Variants of an antibody Fv against SETD7

The target was the SET domain of the histone-lysine N-methyltransferase SETD7 from Halocynthia roretzi.

Target sequence: ELVYAAPSKIPNAGEGLYAKCDVDQDTVMAFYNGVRLKQDEVENRDWSQNSNTISLTDDIAIDVPEEYVSTDNYCASLGHKVNHSFDPNCRYDIYQHPRFGFIKCVRTIRGVSEGDELTVHYT

Starting Fv, with VH and VL each numbered sequentially: VH: QVELVQSGAEVKKPGESLKISCKGSGYNFNHYLIGWVRQAPGKGLEWMGEIYPARSESEYSPSFQGQVTISADKSISTAYLQWSSLKASDTAMYYCARTEKAPPGAQYWGQGTLVTVSS VL: DIALTQPASVSGSPGQSITISCTGTSSDTRYFNFVSWYQQHPGKAPKLMIYEASQRFSGVSNRFSGSKSGNTASLTISGLQAEDEADYYCSSDAGSKYLLVFGGGTKLTVL

Predicted starting complex, target first:
Amino acid sequence: ELVYAAPSKIPNAGEGLYAKCDVDQDTVMAFYNGVRLKQDEVENRDWSQNSNTISLTDDIAIDVPEEYVSTDNYCASLGHKVNHSFDPNCRYDIYQHPRFGFIKCVRTIRGVSEGDELTVHYT
Amino acid sequence: QVELVQSGAEVKKPGESLKISCKGSGYNFNHYLIGWVRQAPGKGLEWMGEIYPARSESEYSPSFQGQVTISADKSISTAYLQWSSLKASDTAMYYCARTEKAPPGAQYWGQGTLVTVSS
Amino acid sequence: DIALTQPASVSGSPGQSITISCTGTSSDTRYFNFVSWYQQHPGKAPKLMIYEASQRFSGVSNRFSGSKSGNTASLTISGLQAEDEADYYCSSDAGSKYLLVFGGGTKLTVL
């Protein structure tokens, strides 16, 4: 509800995630959720499949399968659409979701204006 | 599977230029940060700066800004650390390291490149 | 920019547990959720051991555990073995422009 996907303002970055309205620091903007995989499954598969994989624990990763990367196919979680910046306005953070349990989220680290592209530092 | 392989050791004189390399394999090179770490003899680790190869964007820690250039050649999956004029104080082991989108931290490291700068 | 303070050295006997501390100069404890720990043997590259304060990296023995309280993170090594003798560094992403910052390092000696 707080975000929408659109072509990124960053050259050659594909889609990005944008704020629908002004929001304060420390606001959860999006969730990074998907199919849970074991870390050894991620390490043992074709590495080209891991572009949207994020660690949850030392044993478990969250993956967004290729067929669900488009917003047309998977609208429950948009955290994978956030692009990298060296001057980010968000970070990934841990979130206890009432339905999904332990997941990651995209949280603002400063105030963000309507229409701003959300970015994180890919650490 | 993920591997970072660095160029070999260098012995140089003050004032000379140098470019050392770090070749990544086993992953999509363009979409992960590569950082450079200095370790002077007997000293600790210092993160010098990093590059996001997909956009050729580099960022430097304050004490290294203007001291080195970090670059990459995406066509050969290689990152570089470069000095235009070496100083004796640049003598150190240099590592490249790769992070992931999350978690934070450097998960994969090259084997290191020893750079020795002496008259 | 945050500075991370570690003791210069610690020691223990085989079989014992030891703890290495990492204290930040900033009161903003949010960055201590993302502290990492690295092990470095002489002549080798560092190895990531712990990320996000308490998560073990793939393949790391459960003898290594991490924790945090306020602006201090701790690495605990239980059942100390000779191969644990190494330098240990904490790091955080609280540096300028979110770049990593390392602590000064701790030399662990196994007696």
């Amino acid at each position: 509800e707080l975000v929408y996907a659109a072509p990124s303002k960053i050259p050659n970055a594909g889609e990005g995630l944008y704020a629908k309205c002004d929001v304060d620091q420390d606001t959860v903007m999006a969730f990074y959720n998907g199919v849970r995989l074991k870390q050894d499954e991620v390490e043992n598969r074709d590495w080209s499949q891991n572009s949207n994989t994020i660690s949850l624990t030392d044993d478990i990763a969250i993956d967004v399968p290729e067929e669900y990367v488009s917003t047309d196919n998977y609208c429950a979680s948009l955290g994978h659409k956030v692009n990298h910046s060296f001057d980010p306005n968000c970070r990934y953070d841990i979130y206890q979701h009432p339905r999904f349990g332990f997941i990651k989220c995209v949280r603002t680290i400063r105030g963000v204006s309507e229409g701003d592209e959300l970015t994180v530092h890919y650490t | 599977q993920v591997e970072l392989v660095q160029s070999g050791a260098e012995v140089k004189k003050p004032g000379e230029s140098l470019k050392i390399s770090c070749k990544g394999s086993g992953y999509n090179f363009n979409h992960y940060l590569i950082g450079w770490v200095r370790q002077a003899p007997g000293k600790g680790l210092e993160w010098m700066g990093e590059i996001y190869p997909a956009r050729s964007e580099s960022e430097y820690s304050p004490s290294f800004q203007g001291q080195v250039t970090i670059s990459a050649d995406k066509s050969i999956s290689t990152a570089y650390l470069q000095w235009s004029s070496l100083k004796a104080s640049d003598t150190a082991m240099y590592y490249c390291a790769r992070t992931e989108k999350a978690p934070p931290g450097a998960q994969y490291w090259g084997q290191g490149t020893l750079v020795t700068v002496s008259s | 920019d945050i500075a991370l303070t570690q003791p210069a050295s610690v020691s223990g006997s085989p079989g014992q547990s030891i703890t290495i501390s990492c204290t930040g100069t900033s009161s903003d404890t949010r960055y201590f959720n993302f502290v990492s720990w690295y092990q470095q043997h002489p002549g080798k590259a560092p190895k990531l051991m712990i990320y996000e304060a308490s998560q073990r990296f793939s393949g790391v023995s459960n003898r290594f555990s991490g924790s945090k309280s306020g602006n201090t993170a701790s690495l605990t090594i239980s059942g100390l073995q000779a191969e644990d003798e190494a330098d240990y560094y904490c790091s955080s992403d609280a540096g300028s422009k979110y770049l990593l910052v390392f602590g000064g390092g701790t030399k662990l000696t196994v007696l």

All structures, and all judgments of whether a mutation raised, lowered or preserved binding, were computed rather than measured.

1. The starting Fv was the template for VL R30Q. The CDR-L1 arginine lay at the fringe of target Q25 and D26. No effect on affinity was predicted, and the template was kept. The glutamine could not be placed reliably, but the arginine's marginal contacts had probably contributed little.

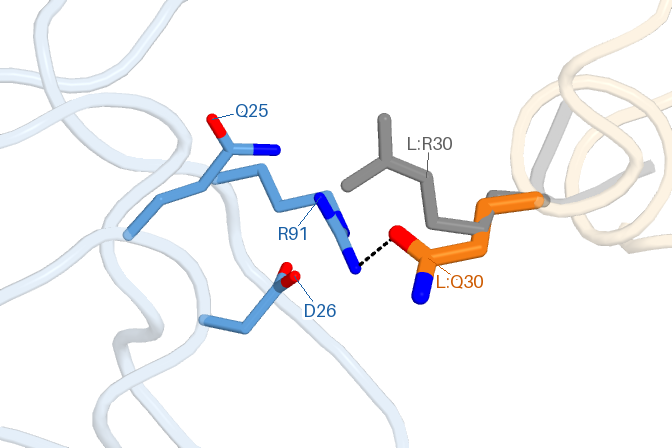
VL R30Q, with the old side chain in gray, the new one in orange, and target Q25, D26 and R91 in blue. Only one of the repeated predictions is pictured each time, with dashes for its possible hydrogen bonds; the text follows the consensus of the predictions, so the two can differ.

2. VH Y27E + T99H replaced a CDR-H1 tyrosine that grazed target W47 and a CDR-H3 threonine that lay against target T123 and hydrogen-bonded to the Y122 and T123 backbone. The pair appeared detrimental to modelled binding and was dropped. No dependable structure emerged. Histidine may have fitted the threonine's site poorly, although neither mutation was tested alone.

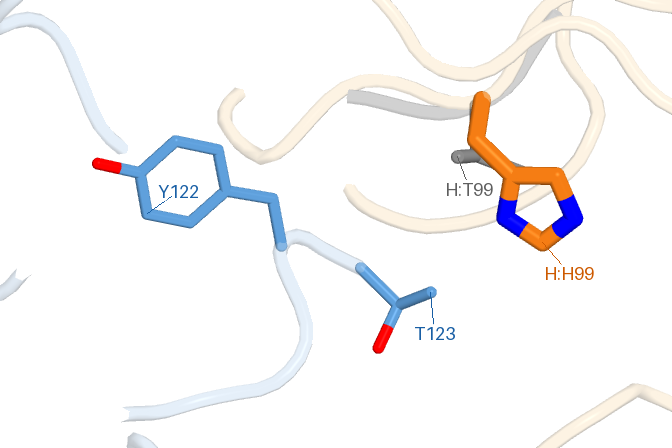
VH T99H with target Y122 and T123.

3. VH A102M + VL Y98G altered both CDR3 loops. The alanine had rested on target I54, and the tyrosine on target P88, I109 and H121. In this binder, the pair did not alter predicted binding and was not retained. Methionine additionally reached target Y92, D93 and K104, whereas glycine made only glancing contact, and hydrogen bonds to target N52 and T57 disappeared. Gains and losses may have cancelled.

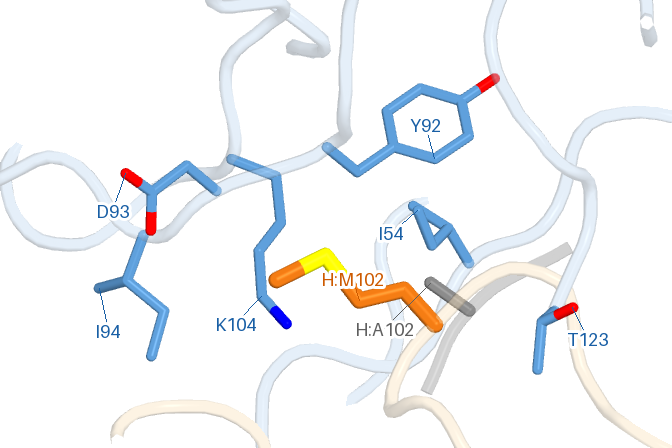
VH A102M among target I54, Y92, D93 and K104.

4. VH P104A + VL Q55R replaced a CDR-H3 proline seated on target T123 and a CDR-L2 glutamine that skirted target T57 and D58. The modelled complex appeared as stable as that of the template, which stayed. Alanine only brushed target T123, and arginine found no lasting partner. New packing elsewhere, on target Y92 and I94, may have offset lost hydrogen bonds to H84 and N52.

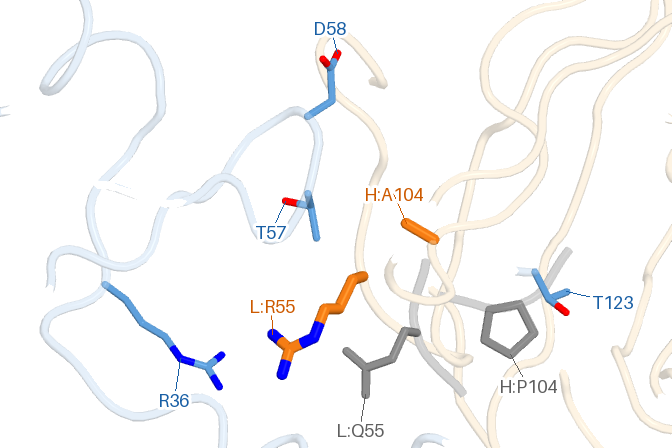
VH P104A + VL Q55R with target R36, T57, D58 and T123.

5. In VH G26I + Y52T, the CDR-H1 glycine had scarcely reached target W47, while the CDR-H2 tyrosine had nestled against target H84, F86 and Y122. The predicted effect on affinity was detrimental, and the mutant was discarded. Its binding geometry was uncertain. Losing a ring from this aromatic patch was a plausible cause, but so was losing glycine's backbone freedom.

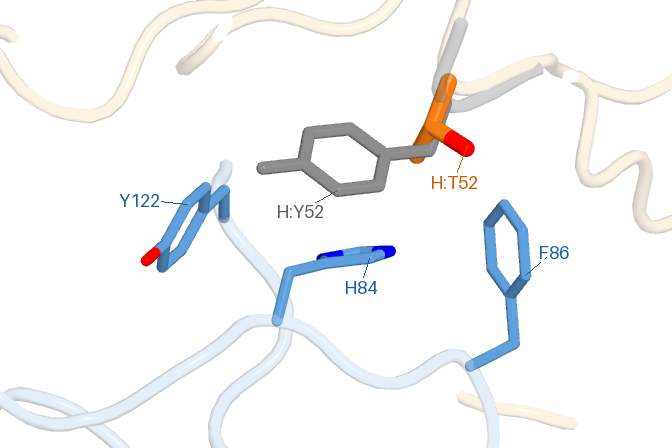
VH Y52T with target H84, F86 and Y122.

6. VH H31D exchanged a CDR-H1 histidine in faint contact with target S51 and Y122. The mutation appeared beneficial to computed binding, and this mutant became the template. Aspartate formed a hydrogen bond with target S51, although bonds elsewhere to target N52 and T57 lapsed. A short carboxylate is a good acceptor for a serine hydroxyl, which probably explained the gain.

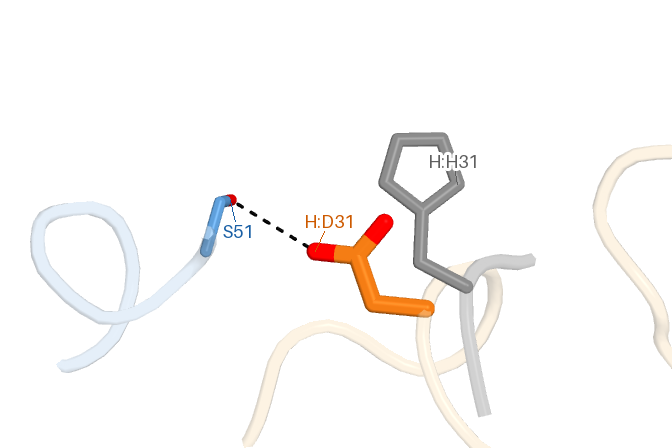
VH H31D beside target S51.

7. VH Y32D placed aspartate at the next position, where tyrosine had lightly touched target N50 and T53. In this binder, it sharply reduced predicted binding and was rejected. No reliable complex was obtained, and such light contacts did not explain so large a loss. The ring may have supported the loop, or adjacent aspartates may have repelled each other.

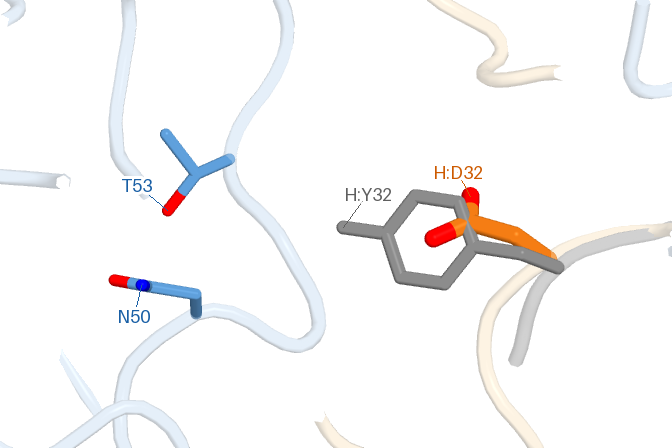
VH Y32D overlaid on the template's pose, with target N50 and T53.

8. VH N28L replaced a CDR-H1 asparagine that leaned on target W47 and hydrogen-bonded to S51. With leucine, the complex was computed to be about as stable as before, so the template stood. Leucine spread across target W47, S48, N50 and S51, but the hydrogen bonds from VH N28 and D31 to target S51 were lost, as was one from VH K101 to target T123. Broader packing seemed to compensate.

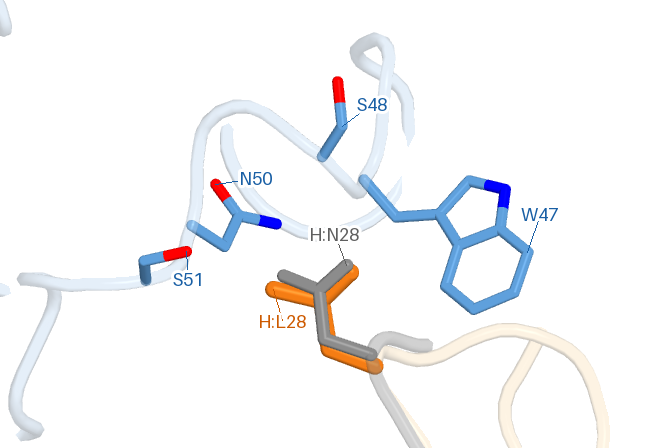
VH N28L with target W47, S48, N50 and S51.

9. VH E50S + E59M removed two CDR-H2 glutamates that lay against target F86, with VH E50 also hydrogen-bonding to target H121. The expected effect on affinity was severely detrimental, and the pair was set aside. The mutant could not be positioned with confidence. Loss of the H121 bond may have mattered, but either mutation could have been responsible.

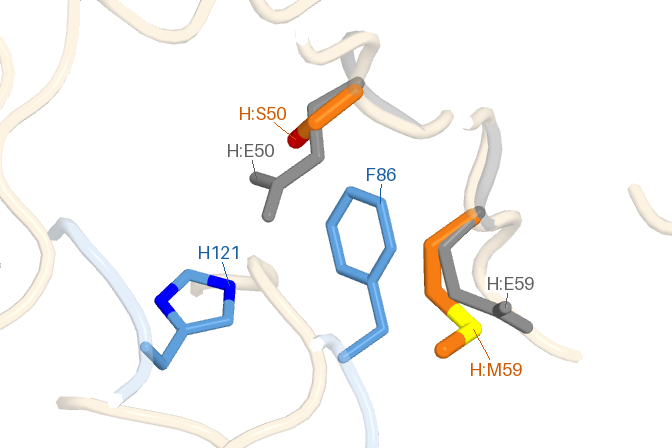
VH E50S + E59M overlaid on the template's pose, with target F86 and H121.

10. VH E59W changed only the second of those glutamates beside target F86. It appeared highly detrimental to predicted binding and was not kept. The new contacts were uncertain. Tryptophan may have been too bulky, although the methionine in mutant 9 was also consistent with a site that needed a polar or acidic residue.

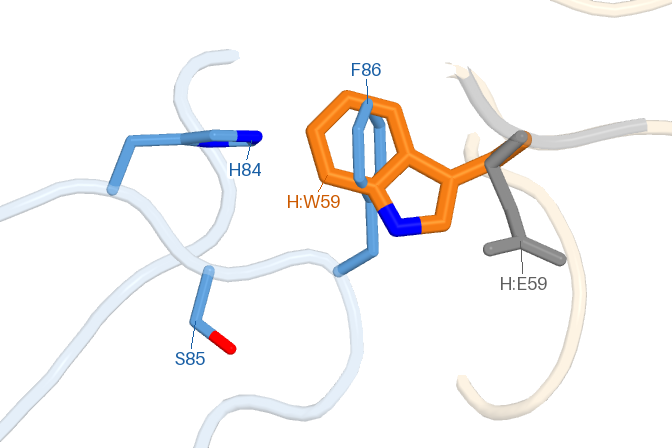
VH E59W overlaid on the template's pose, with target H84, S85 and F86.

11. VH E100S + P103I lay in CDR-H3, where the glutamate shared a backbone hydrogen bond with target T123 and the proline just reached that residue. In this binder, the pair greatly boosted predicted binding and gave the new template. Isoleucine covered target S55, T57 and D58 and bonded through its backbone to T123, while serine made little contact. VH K101 and A102 gained backbone hydrogen bonds involving target S55, K104 and T123, though contacts with target W47 and S51 were lost. The loop probably seated better, partly because isoleucine, unlike proline, has a backbone NH, but the two contributions were not separated.

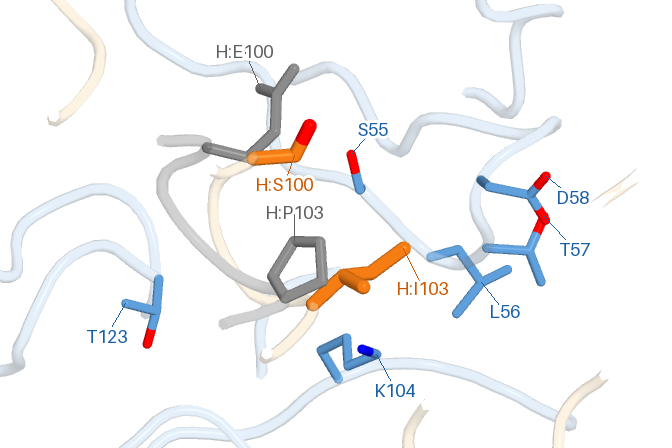
VH E100S + P103I with target S55, T57, D58, K104 and T123.

12. VL S58K + K97H replaced a CDR-L2 serine hydrogen-bonded to target D58 and a CDR-L3 lysine at the edge of target F86, D87 and H121. The modelled complex appeared as stable as that of the template, which was retained. VL K58 formed a salt bridge with target D40, and VL H97 bonded to the target F86 backbone. These gains were perhaps offset at target D58, which lost the serine's side-chain bond and its packing with VH I103.

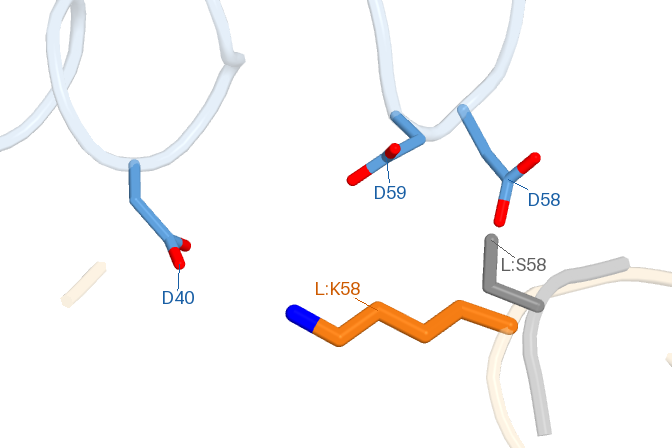
VL S58K with target D40, D58 and D59.

13. VL F57P + Y98G removed a CDR-L2 ring resting on target D58 and the CDR-L3 ring on target P88, I109 and H121. The predicted effect on affinity was beneficial, and the mutant became the template. Proline grazed target E43, and the glycine backbone hydrogen-bonded to target H121. The Fv shifted, gaining VH contacts with target W47, S48 and S51 while giving up some with I54, Y92 and Y122. Repositioning probably underlay the gain. Since VL Y98G had also occurred in the neutral mutant 3, it could not be credited alone.

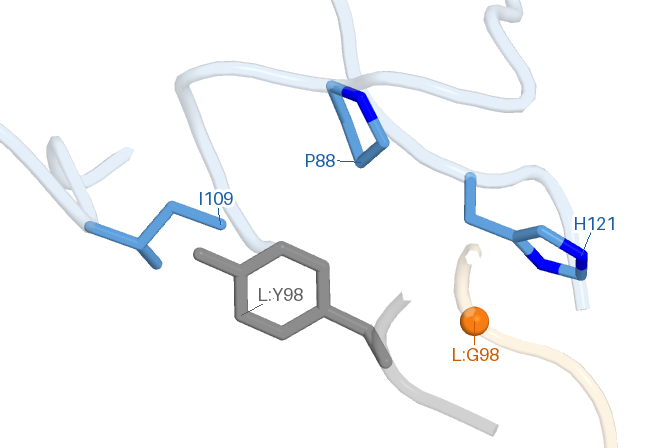
VL Y98G with target P88, I109 and H121.

14. VH E57A shortened a CDR-H2 glutamate lying against target F86. It appeared inconsequential for computed binding and was not carried forward. Alanine still met target F86, suggesting that this contact required no carboxylate.

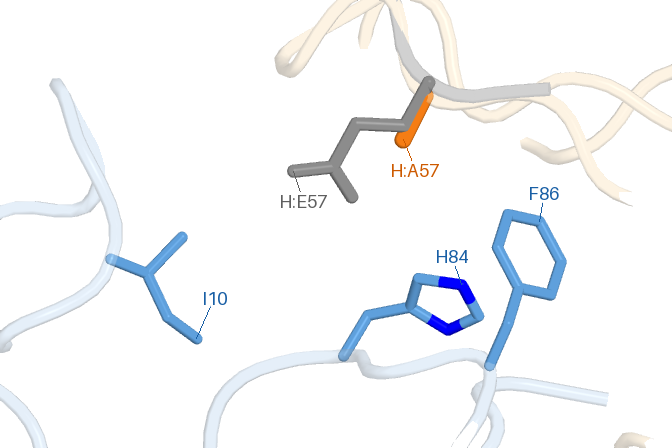
VH E57A with target I10, H84 and F86.

15. VL Q55D replaced the CDR-L2 glutamine, which by now contacted target T57 and hydrogen-bonded to the L56 backbone. In this binder, it left predicted binding essentially unchanged, and the template remained. Aspartate gave up those contacts and sat near the like charge of target D59. The contacts did not explain this tolerance, though arginine had also been accepted here in mutant 4.

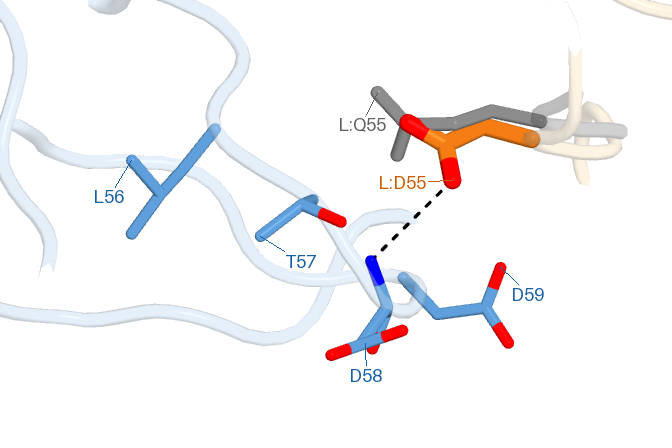
VL Q55D with target L56, T57, D58 and D59.

16. VH L33T exchanged a CDR-H1 leucine set among target H84, F86, Y122 and T123. With threonine, the complex was predicted to be as stable as that of the template, which was kept. Threonine only skimmed target H84, while VH K101 gained packing on target Y32. Neighbouring residues may have sufficed to hold the aromatic patch.

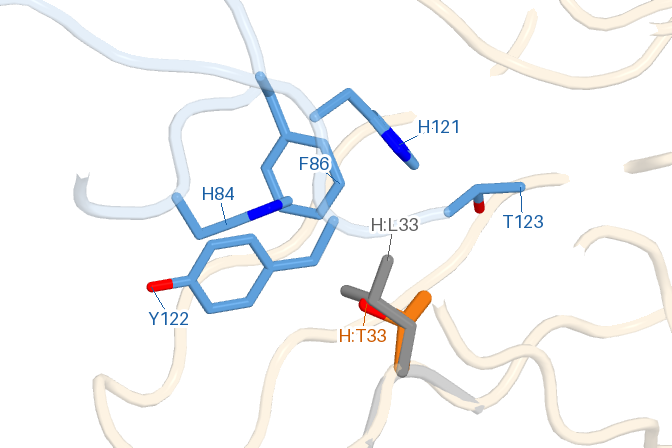
VH L33T with target H84, F86, Y122 and T123.

The best design overall was mutant 13, carrying VH H31D + E100S + P103I and VL F57P + Y98G. Its interface was modelled with confidence, and its predicted binding was far better than that of the starting Fv.

Final sequence: VH: QVELVQSGAEVKKPGESLKISCKGSGYNFNDYLIGWVRQAPGKGLEWMGEIYPARSESEYSPSFQGQVTISADKSISTAYLQWSSLKASDTAMYYCARTSKAIPGAQYWGQGTLVTVSS VL: DIALTQPASVSGSPGQSITISCTGTSSDTRYFNFVSWYQQHPGKAPKLMIYEASQRPSGVSNRFSGSKSGNTASLTISGLQAEDEADYYCSSDAGSKGLLVFGGGTKLTVL

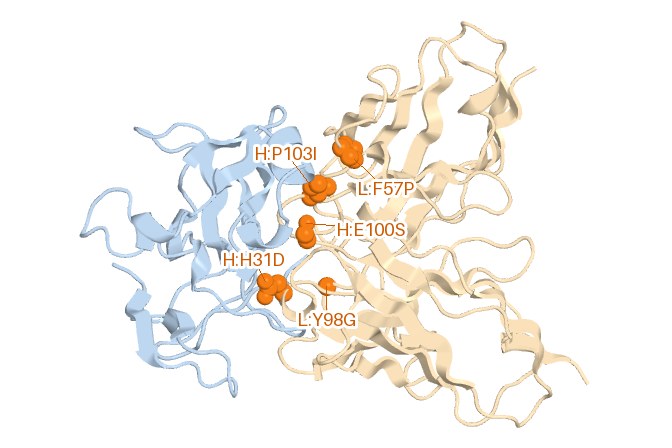
The final complex, with the target in pale blue, the Fv in pale orange and side chains differing from the start as orange spheres.

The predictions favored a binder that engaged three regions of the target. At the patch formed by target H84, F86, H121 and Y122, they favored keeping aromatic VH Y52 and acidic VH E50 and E59. Around target W47 and S51, they favored aromatic VH Y27 and Y32 and a short hydrogen-bond acceptor, VH D31. Along target T53, S55 and T123, they favored backbone hydrogen bonding by a CDR-H3 with small polar VH T99 and S100 and hydrophobic VH I103. Compact VL P57 and G98 suited this arrangement. Of these positions, only VH 31, 32 and 59 were tested singly.

The clearest changes to avoid were aspartate at VH 32, tryptophan at VH 59 and VH E50S + E59M, followed by the pairs that removed VH Y27 or Y52. VH 28, 33 and 57 and VL 55 tolerated the substitutions tried, and extra packing or a new salt bridge did not by itself ensure better predicted binding.